Designing a minibinder against a bacterial DUF4280 domain-containing protein

The starting design is a 63-residue minibinder: DYFKNAVERARRALLRDGFIIEGYMERPNKYAVFYLRRRNYYYIFTIFLIRGKLIMVLIRIPQ

Its target is a bacterial DUF4280 domain-containing protein: MPLAVCMGAMCACSFGASPSTLIVTPENRTMDGAMPAATIMDSVPMKNILPFGMCSSMANPTVAAATAAALGVLTPMPCIPVITGPWFPGSATVLIGNKPALNQSCKAMCAWGGVIQITNPGTTNVQIP

Here is the predicted structure of the unmutated complex.
């Protein structure tokens, strides 16, 4: 059963060189002494999902341009997080502010082909299906 | 120097064109990244130097 995701969780992109911290937009009162719980809507680039260091995807326009300038030698460039939709699928049973809760099994997609996964959910014993 | 002056000219042009700079990072003589906002859109503008060539890329981030 996947663990619940809260503010301060770590995520990683399949083309990203570094993990980044998930930033949760707090919008409910279920924060009784715990970190704010994440939902599938905590997926806004540069607000909730921060850059993953250097990117190695040739679909990233800066990587493509840098690689061409380097005579075809793949040249990673800073991440440009373009998130194509909310985290999916979200919890089938738990809502936070009428939005599905985020659990460790959820993924988000980057427009440059990267798959974004939760590498550390920020919780240890809180399970959300 | 060449890279530093190019970055400064770009910064001034971005401000003149109505962008608000919300963040910045750089590696001297390699790349500079501006995190920008204008109206309701966010942008990332990257300047990088490879093999003596300055290359600039502007990408709008959908919201």
């Amino acid at each position: 059963m996947p663990l619940a995701v809260c503010m301060g969780a770590m995520c990683a992109c399949s083309f990203g060189a570094s993990p980044s911290t998930l930033i949760v937009t707090p919008e409910n009162r279920t924060m009784d002494g715990a970190m704010p719980a994440a939902t599938i809507m905590d997926s806004v680039p540069m607000k909730n999902i921060l850059p993953f260091g250097m990117c190695s995807s040739m679909a990233n326009p800066t990587v493509a341009a840098a690689t061409a300038a380097a005579l075809g030698v793949l040249t990673p460039m800073p991440c440009i997080p373009v998130i194509t939709g909310p985290w999916f699928p979200g919890s089938a049973t738990v809502l936070i502010g009428n939005k599905p809760a985020l659990n460790q099994s959820c993924k988000a997609m980057c427009a440059w082909g990267g798959v974004i996964q939760i590498t550390n959910p920020g919780t240890t014993n809180v399970q959300i299906p | 120097d060449y890279f530093k002056n190019a970055v400064e000219r770009a910064r001034r042009a971005l401000l003149r064109d109505g962008f608000i700079i919300e963040g910045y990072m750089e590696r001297p003589n390699k790349y500079a990244v501006f995190y920008l906002r204008r109206r309701n859109y966010y942008y990332i503008f990257t300047i990088f130097l490879i093999r003596g060539k300055l290359i600039m890329v502007l990408i709008r981030i959908p919201q």

The binder lays a sheet across a mostly nonpolar patch. Its Phe48, Ile50 and Val57 meet an alanine-rich target helix, while its Tyr31, Val33, Tyr35 and Ile44 cover target loops bearing Met46, Met54, Met77, Pro78 and Ile80. All structures and binding outcomes here are computed, and none has been measured. Each candidate is built from the best design so far, the incumbent, and compared with it.

1. Were the binder to take on Leu49 to Ile and Ile61 to Pro, predicted binding would improve. Position 49 makes no steady contact either way, while position 61 moves from target Pro45 to Val82. Binder Thr46 also gains a hydrogen bond to target Thr62. Proline may help by stiffening the tail, but neither mutation is tested alone. Both carry forward.

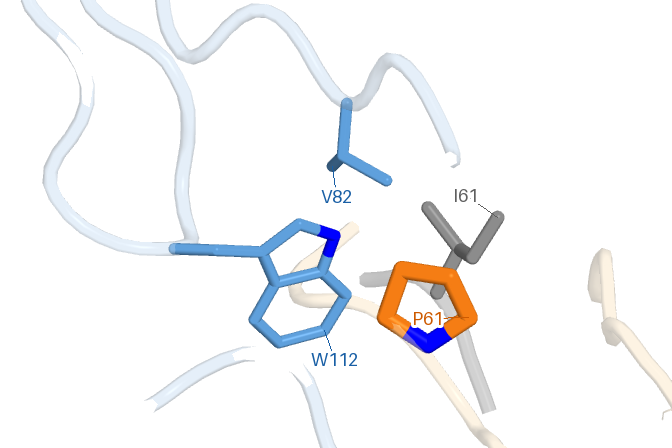
Ile61 to Pro near target Val82 and Trp112, with the old side chain gray, the new one orange and target residues blue. Dashes in these pictures mark polar contacts in a single prediction; the discussion ignores those that don't recur across predictions.

2. With Phe48 to Tyr and Arg51 to Ile, the binder is expected to bind far less tightly. In the incumbent, Phe48 nestles among target Thr62, Ala65, Ala66 and Met77, and Arg51 touches target Ala70 and Leu71. Burying a hydroxyl could be costly, though the candidate has no reliable pose to inspect.

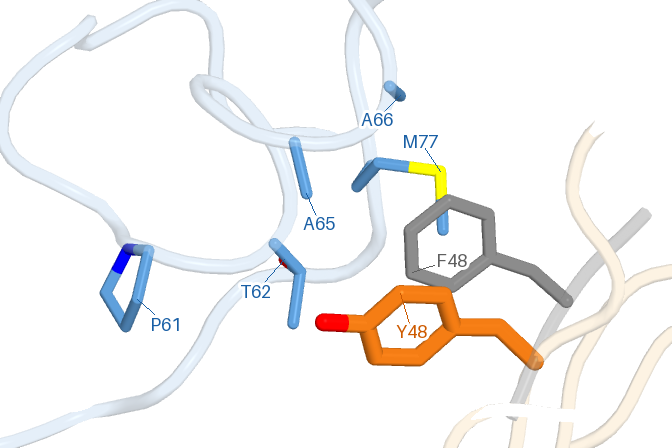
Phe48 to Tyr near target Thr62, Ala65, Ala66 and Met77.

3. Once Ile50 to Met and Ile59 to His are in place, modelled binding is much looser. Binder Ile50 normally covers target Ala66, Ala69 and Ala70, and Ile59 meets target Pro61 and Trp112. A flexible chain and a polar ring may suit these surfaces poorly, but no trustworthy pose emerges.

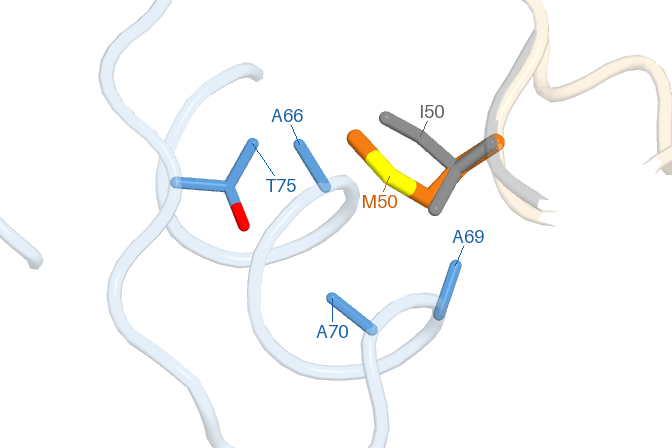
Ile50 to Met, overlaid on the earlier pose, near target Ala66, Ala69 and Ala70.

4. When it comes to Tyr31 to Val and Ile50 to Val, predicted binding gets worse. Binder Val31 keeps target Met77 and Pro78 but misses Met54, while Val50 still reaches the same target alanines. The smaller side chains probably bury less nonpolar surface.

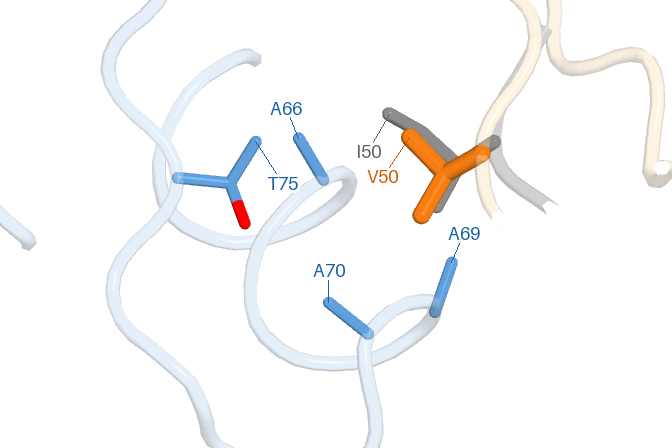
Ile50 to Val near target Ala66, Ala69 and Ala70.

5. Were the binder to take on Ile44 to Tyr and Arg51 to Leu, computed binding would hardly change. Binder Tyr44 keeps target Ile80, adds Met46 and Pro81, and hydrogen-bonds to the Pro81 backbone. Binder Leu51 keeps the arginine's partners. Losses elsewhere, at target Ala69 and Ala111, may offset the gains, and the incumbent stays.

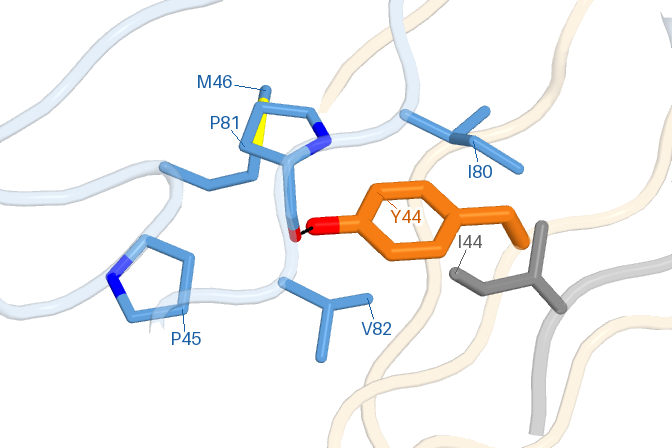
Ile44 to Tyr near target Met46, Ile80 and Pro81.

6. With Thr46 to Glu and Phe48 to Ile, the binder is expected to bind much more weakly. The mutations replace a hydrogen-bond partner of target Thr62 with a charge and remove the ring beside it. Either could hurt, and the candidate cannot be placed confidently.

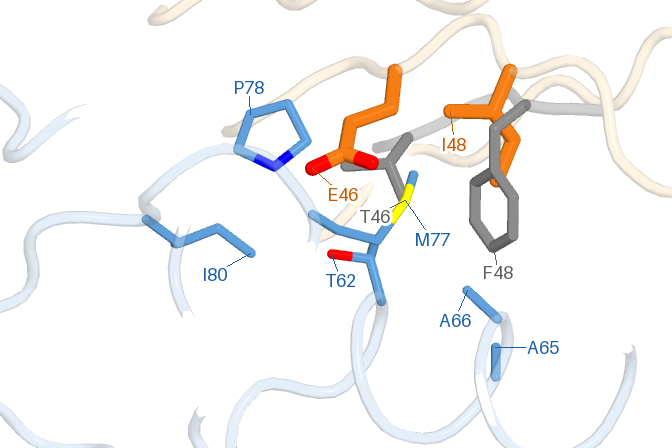
Thr46 to Glu and Phe48 to Ile near target Thr62, Ala66 and Met77.

7. Once Arg27 to Glu and Tyr31 to Trp are in place, the binder is predicted to hold more tightly. Position 27 has no steady contact before or after, and binder Trp31 keeps target Met77 and Pro78 while losing Met54. The contacts don't explain the gain. Both mutations join the incumbent.

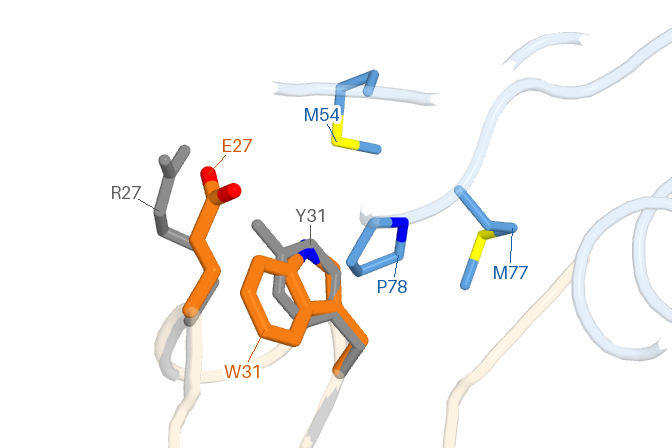
Arg27 to Glu and Tyr31 to Trp, with target Met54, Met77 and Pro78.

8. As for Val33 to Gln and Phe48 to His, modelled binding gets far worse, with no dependable pose. The incumbent's Val33 rests on target Pro78 and its Phe48 against the target helix. Polar replacements would probably shed water there without finding good partners.

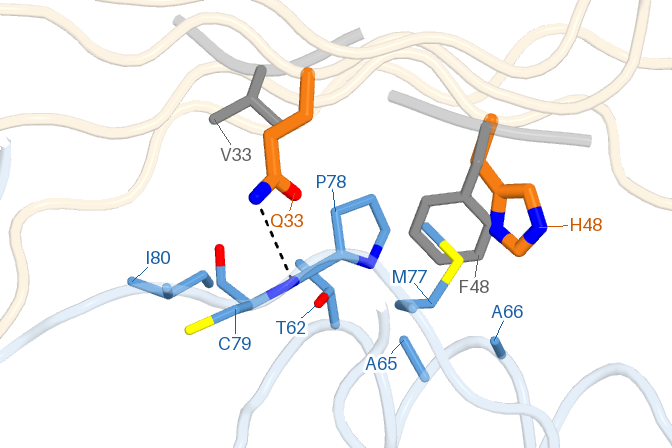
Val33 to Gln and Phe48 to His near target Ala66, Met77 and Pro78.

9. Were the binder to take on Phe48 to Glu and Pro62 to Leu, the result would be a large predicted loss of binding. Binder Glu48 keeps target Thr62 and Met77 but leaves Ala65 and Ala66, and position 62 lets go of target Ala111. The pose shifts and binder Ile50 loses part of its hold on the helix, which suggests a carboxylate is unwelcome against those alanines.

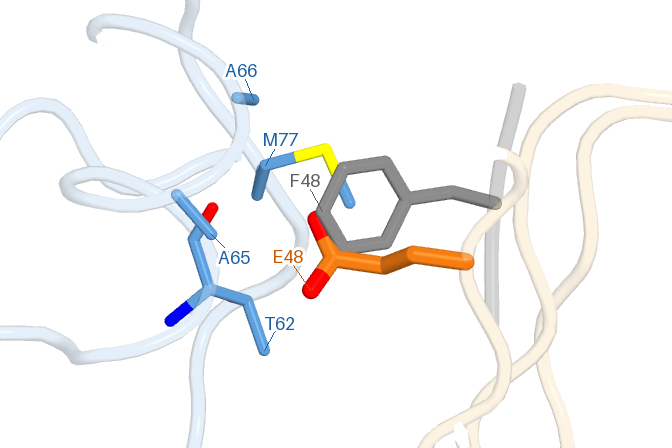
Phe48 to Glu near target Thr62, Ala65, Ala66 and Met77.

10. With Leu36 to Phe and Arg37 to Glu, the binder is expected to bind far more tightly. Neither position touches the target steadily, before or after. Elsewhere, binder Met25 and Val33 pick up target Ile80, and binder Trp31 reaches target Met54, although Thr46 loses its hydrogen bond to the target. The effect looks indirect, perhaps through how the sheet settles. Both mutations carry forward.

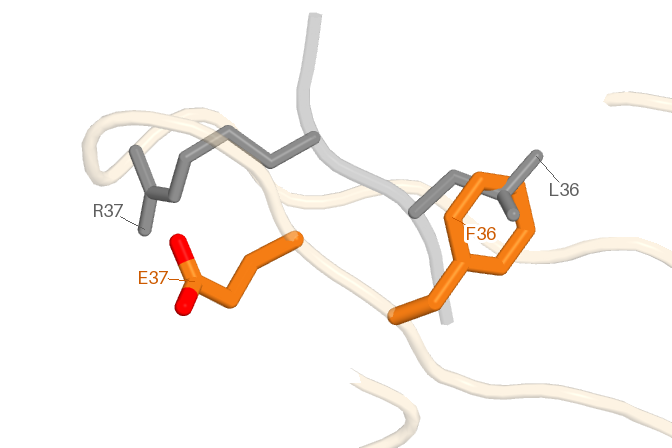
Leu36 to Phe and Arg37 to Glu, with no target residue close enough to draw.

11. Once Met25 to Arg and Tyr35 to Trp are in place, computed binding is looser. Binder Met25 lies against target Pro51 and Ile80, whereas arginine only grazes the surface. Binder Trp35 keeps the tyrosine's partners, target Met46 and Ile80, so lost methionine packing is the likelier cause.

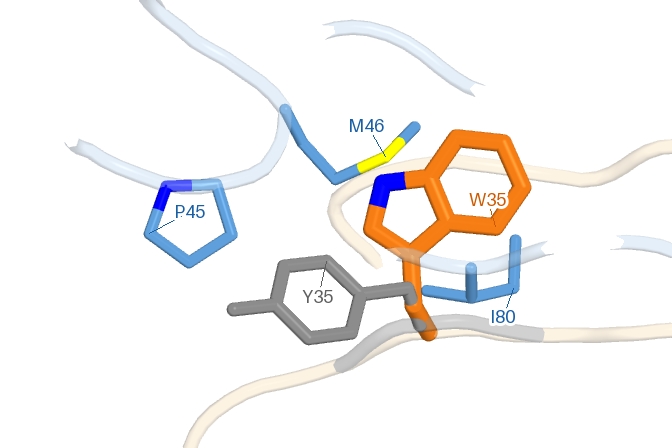
Tyr35 to Trp near target Pro45, Met46 and Ile80.

12. When it comes to Phe48 to Met and Ile50 to Leu, predicted binding weakens. Position 48 retains only target Ala66 and Met77, and position 50 only target Ala69. Both replacements are hydrophobic, so shape seems to matter along this helix too.

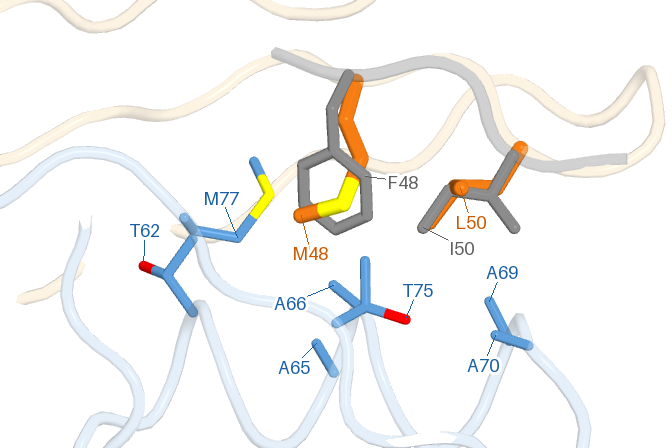
Phe48 to Met and Ile50 to Leu near target Ala66, Ala69 and Met77.

13. Were the binder to take on Glu27 to Arg and Trp31 to Tyr, modelled binding would stay about the same. Either ring covers target Met54, Met77 and Pro78, and position 27 still has no steady partner. This reverses candidate 7, whose benefit may therefore depend on the surrounding sequence. The incumbent keeps Glu27 and Trp31.

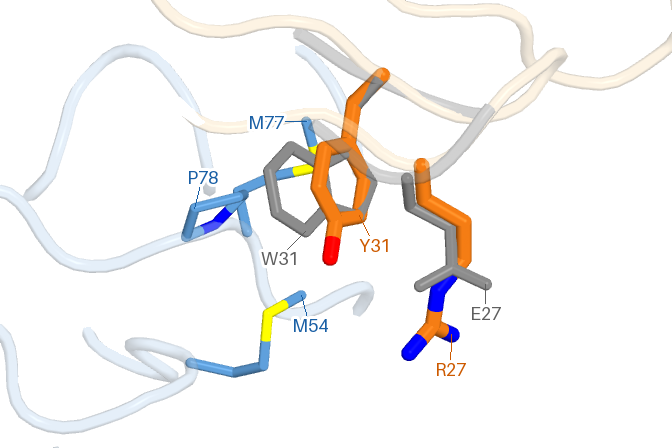
Glu27 to Arg and Trp31 to Tyr, with target Met54, Met77 and Pro78.

14. With Trp31 to His and Phe48 to Leu, the binder is expected to bind far less tightly. Both original rings touch target Met77, so shrinking them together plausibly uncovers it. The pose is too uncertain to confirm that.

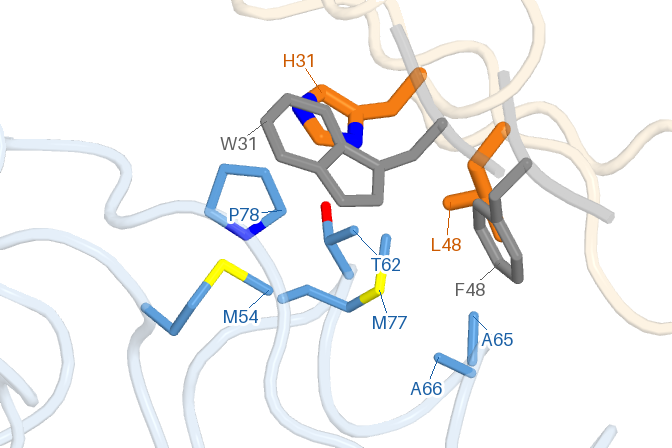
Trp31 to His and Phe48 to Leu near target Met54, Ala66 and Met77.

15. Once Val33 to Ala and Arg51 to Tyr are in place, predicted binding is much weaker, and no convincing pose appears. Alanine may leave a gap over target Pro78 and Ile80, while a rigid ring may fit beside target Leu71 less easily than arginine's flexible chain.

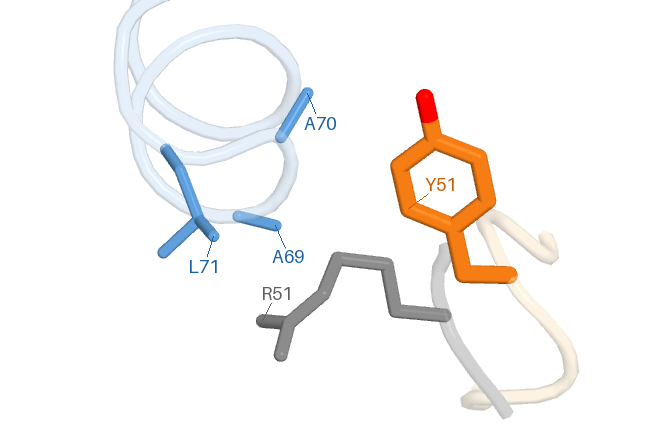
Arg51 to Tyr near target Ala69, Ala70 and Leu71.

16. As for Val57 to Ile and Ile59 to Val, computed binding stays roughly where it is. Position 57 goes from a glancing touch to packing against target Pro61 and Thr62, and position 59 keeps target Pro61 and Trp112. Binder Phe48 loses target Thr62, so packing may simply be redistributed. The incumbent stays.

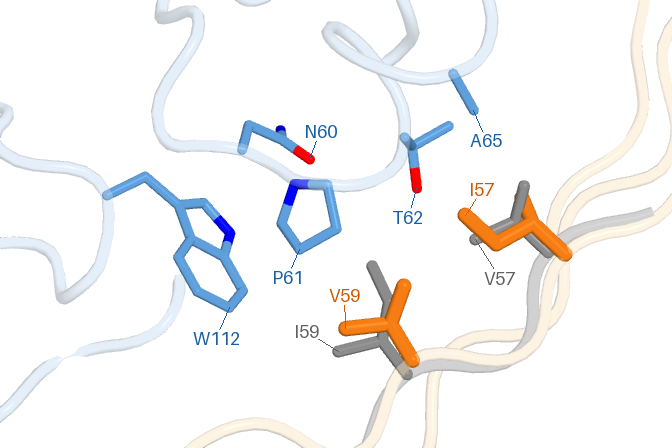
Val57 to Ile and Ile59 to Val near target Pro61, Thr62 and Trp112.

17. Were the binder to take on Phe48 to Glu and Arg51 to Leu, predicted binding would fall sharply. Binder Glu48 again abandons target Ala65 and Ala66, position 51 moves from target Leu71 to Ala70, and binder Met25 and Tyr35 lose target Ile80. Since candidate 5 tolerates Leu51, the glutamate is the main suspect.

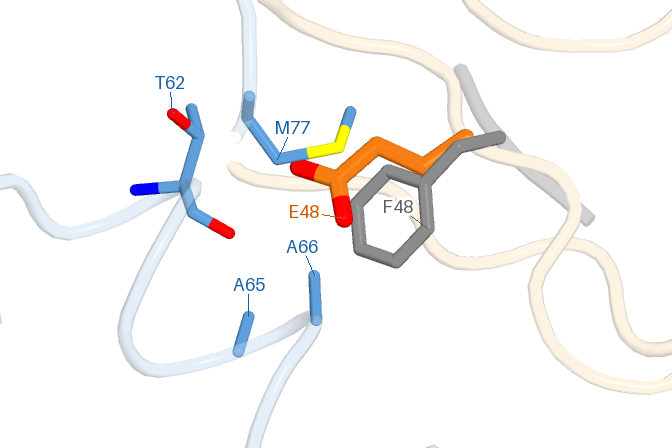
Phe48 to Glu near target Thr62, Ala65, Ala66 and Met77.

The best design overall is candidate 10: DYFKNAVERARRALLRDGFIIEGYMEEPNKWAVFYFERRNYYYIFTIFIIRGKLIMVLIRPPQ

It carries Arg27 to Glu, Tyr31 to Trp, Leu36 to Phe, Arg37 to Glu, Leu49 to Ile and Ile61 to Pro. Its interface is confidently modelled, and it is predicted to bind far better than the start.

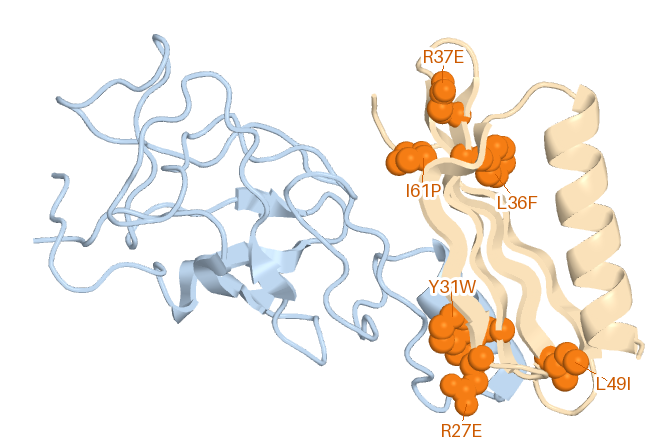
The final complex, with the target pale blue, the binder pale orange and side chains that differ from the start as orange spheres.

So what does this target want? The predictions favor a closely fitted nonpolar sheet, with binder Phe48 bridging the target's helix and Met77, and binder Ile50 covering the helix alanines. Every candidate that replaces either fares worse, though always alongside a second mutation. Over the target's loops, they favor Trp or Tyr at binder position 31, with binder Met25, Val33, Tyr35 and Ile44 gathered around target Ile80. Branched aliphatic side chains suit binder positions 57 and 59. Also favored, each as a pair, are binder Ile49 with Pro61 and especially Phe36 with Glu37, although the latter two make no steady contact.

The predictions argue against putting charged or polar groups on the nonpolar patch, above all at binder position 48, and against shrinking the rings at 31 and 48. They also give little reason to chase hydrogen bonds, since gaining one does not reliably help and the best design gives one up.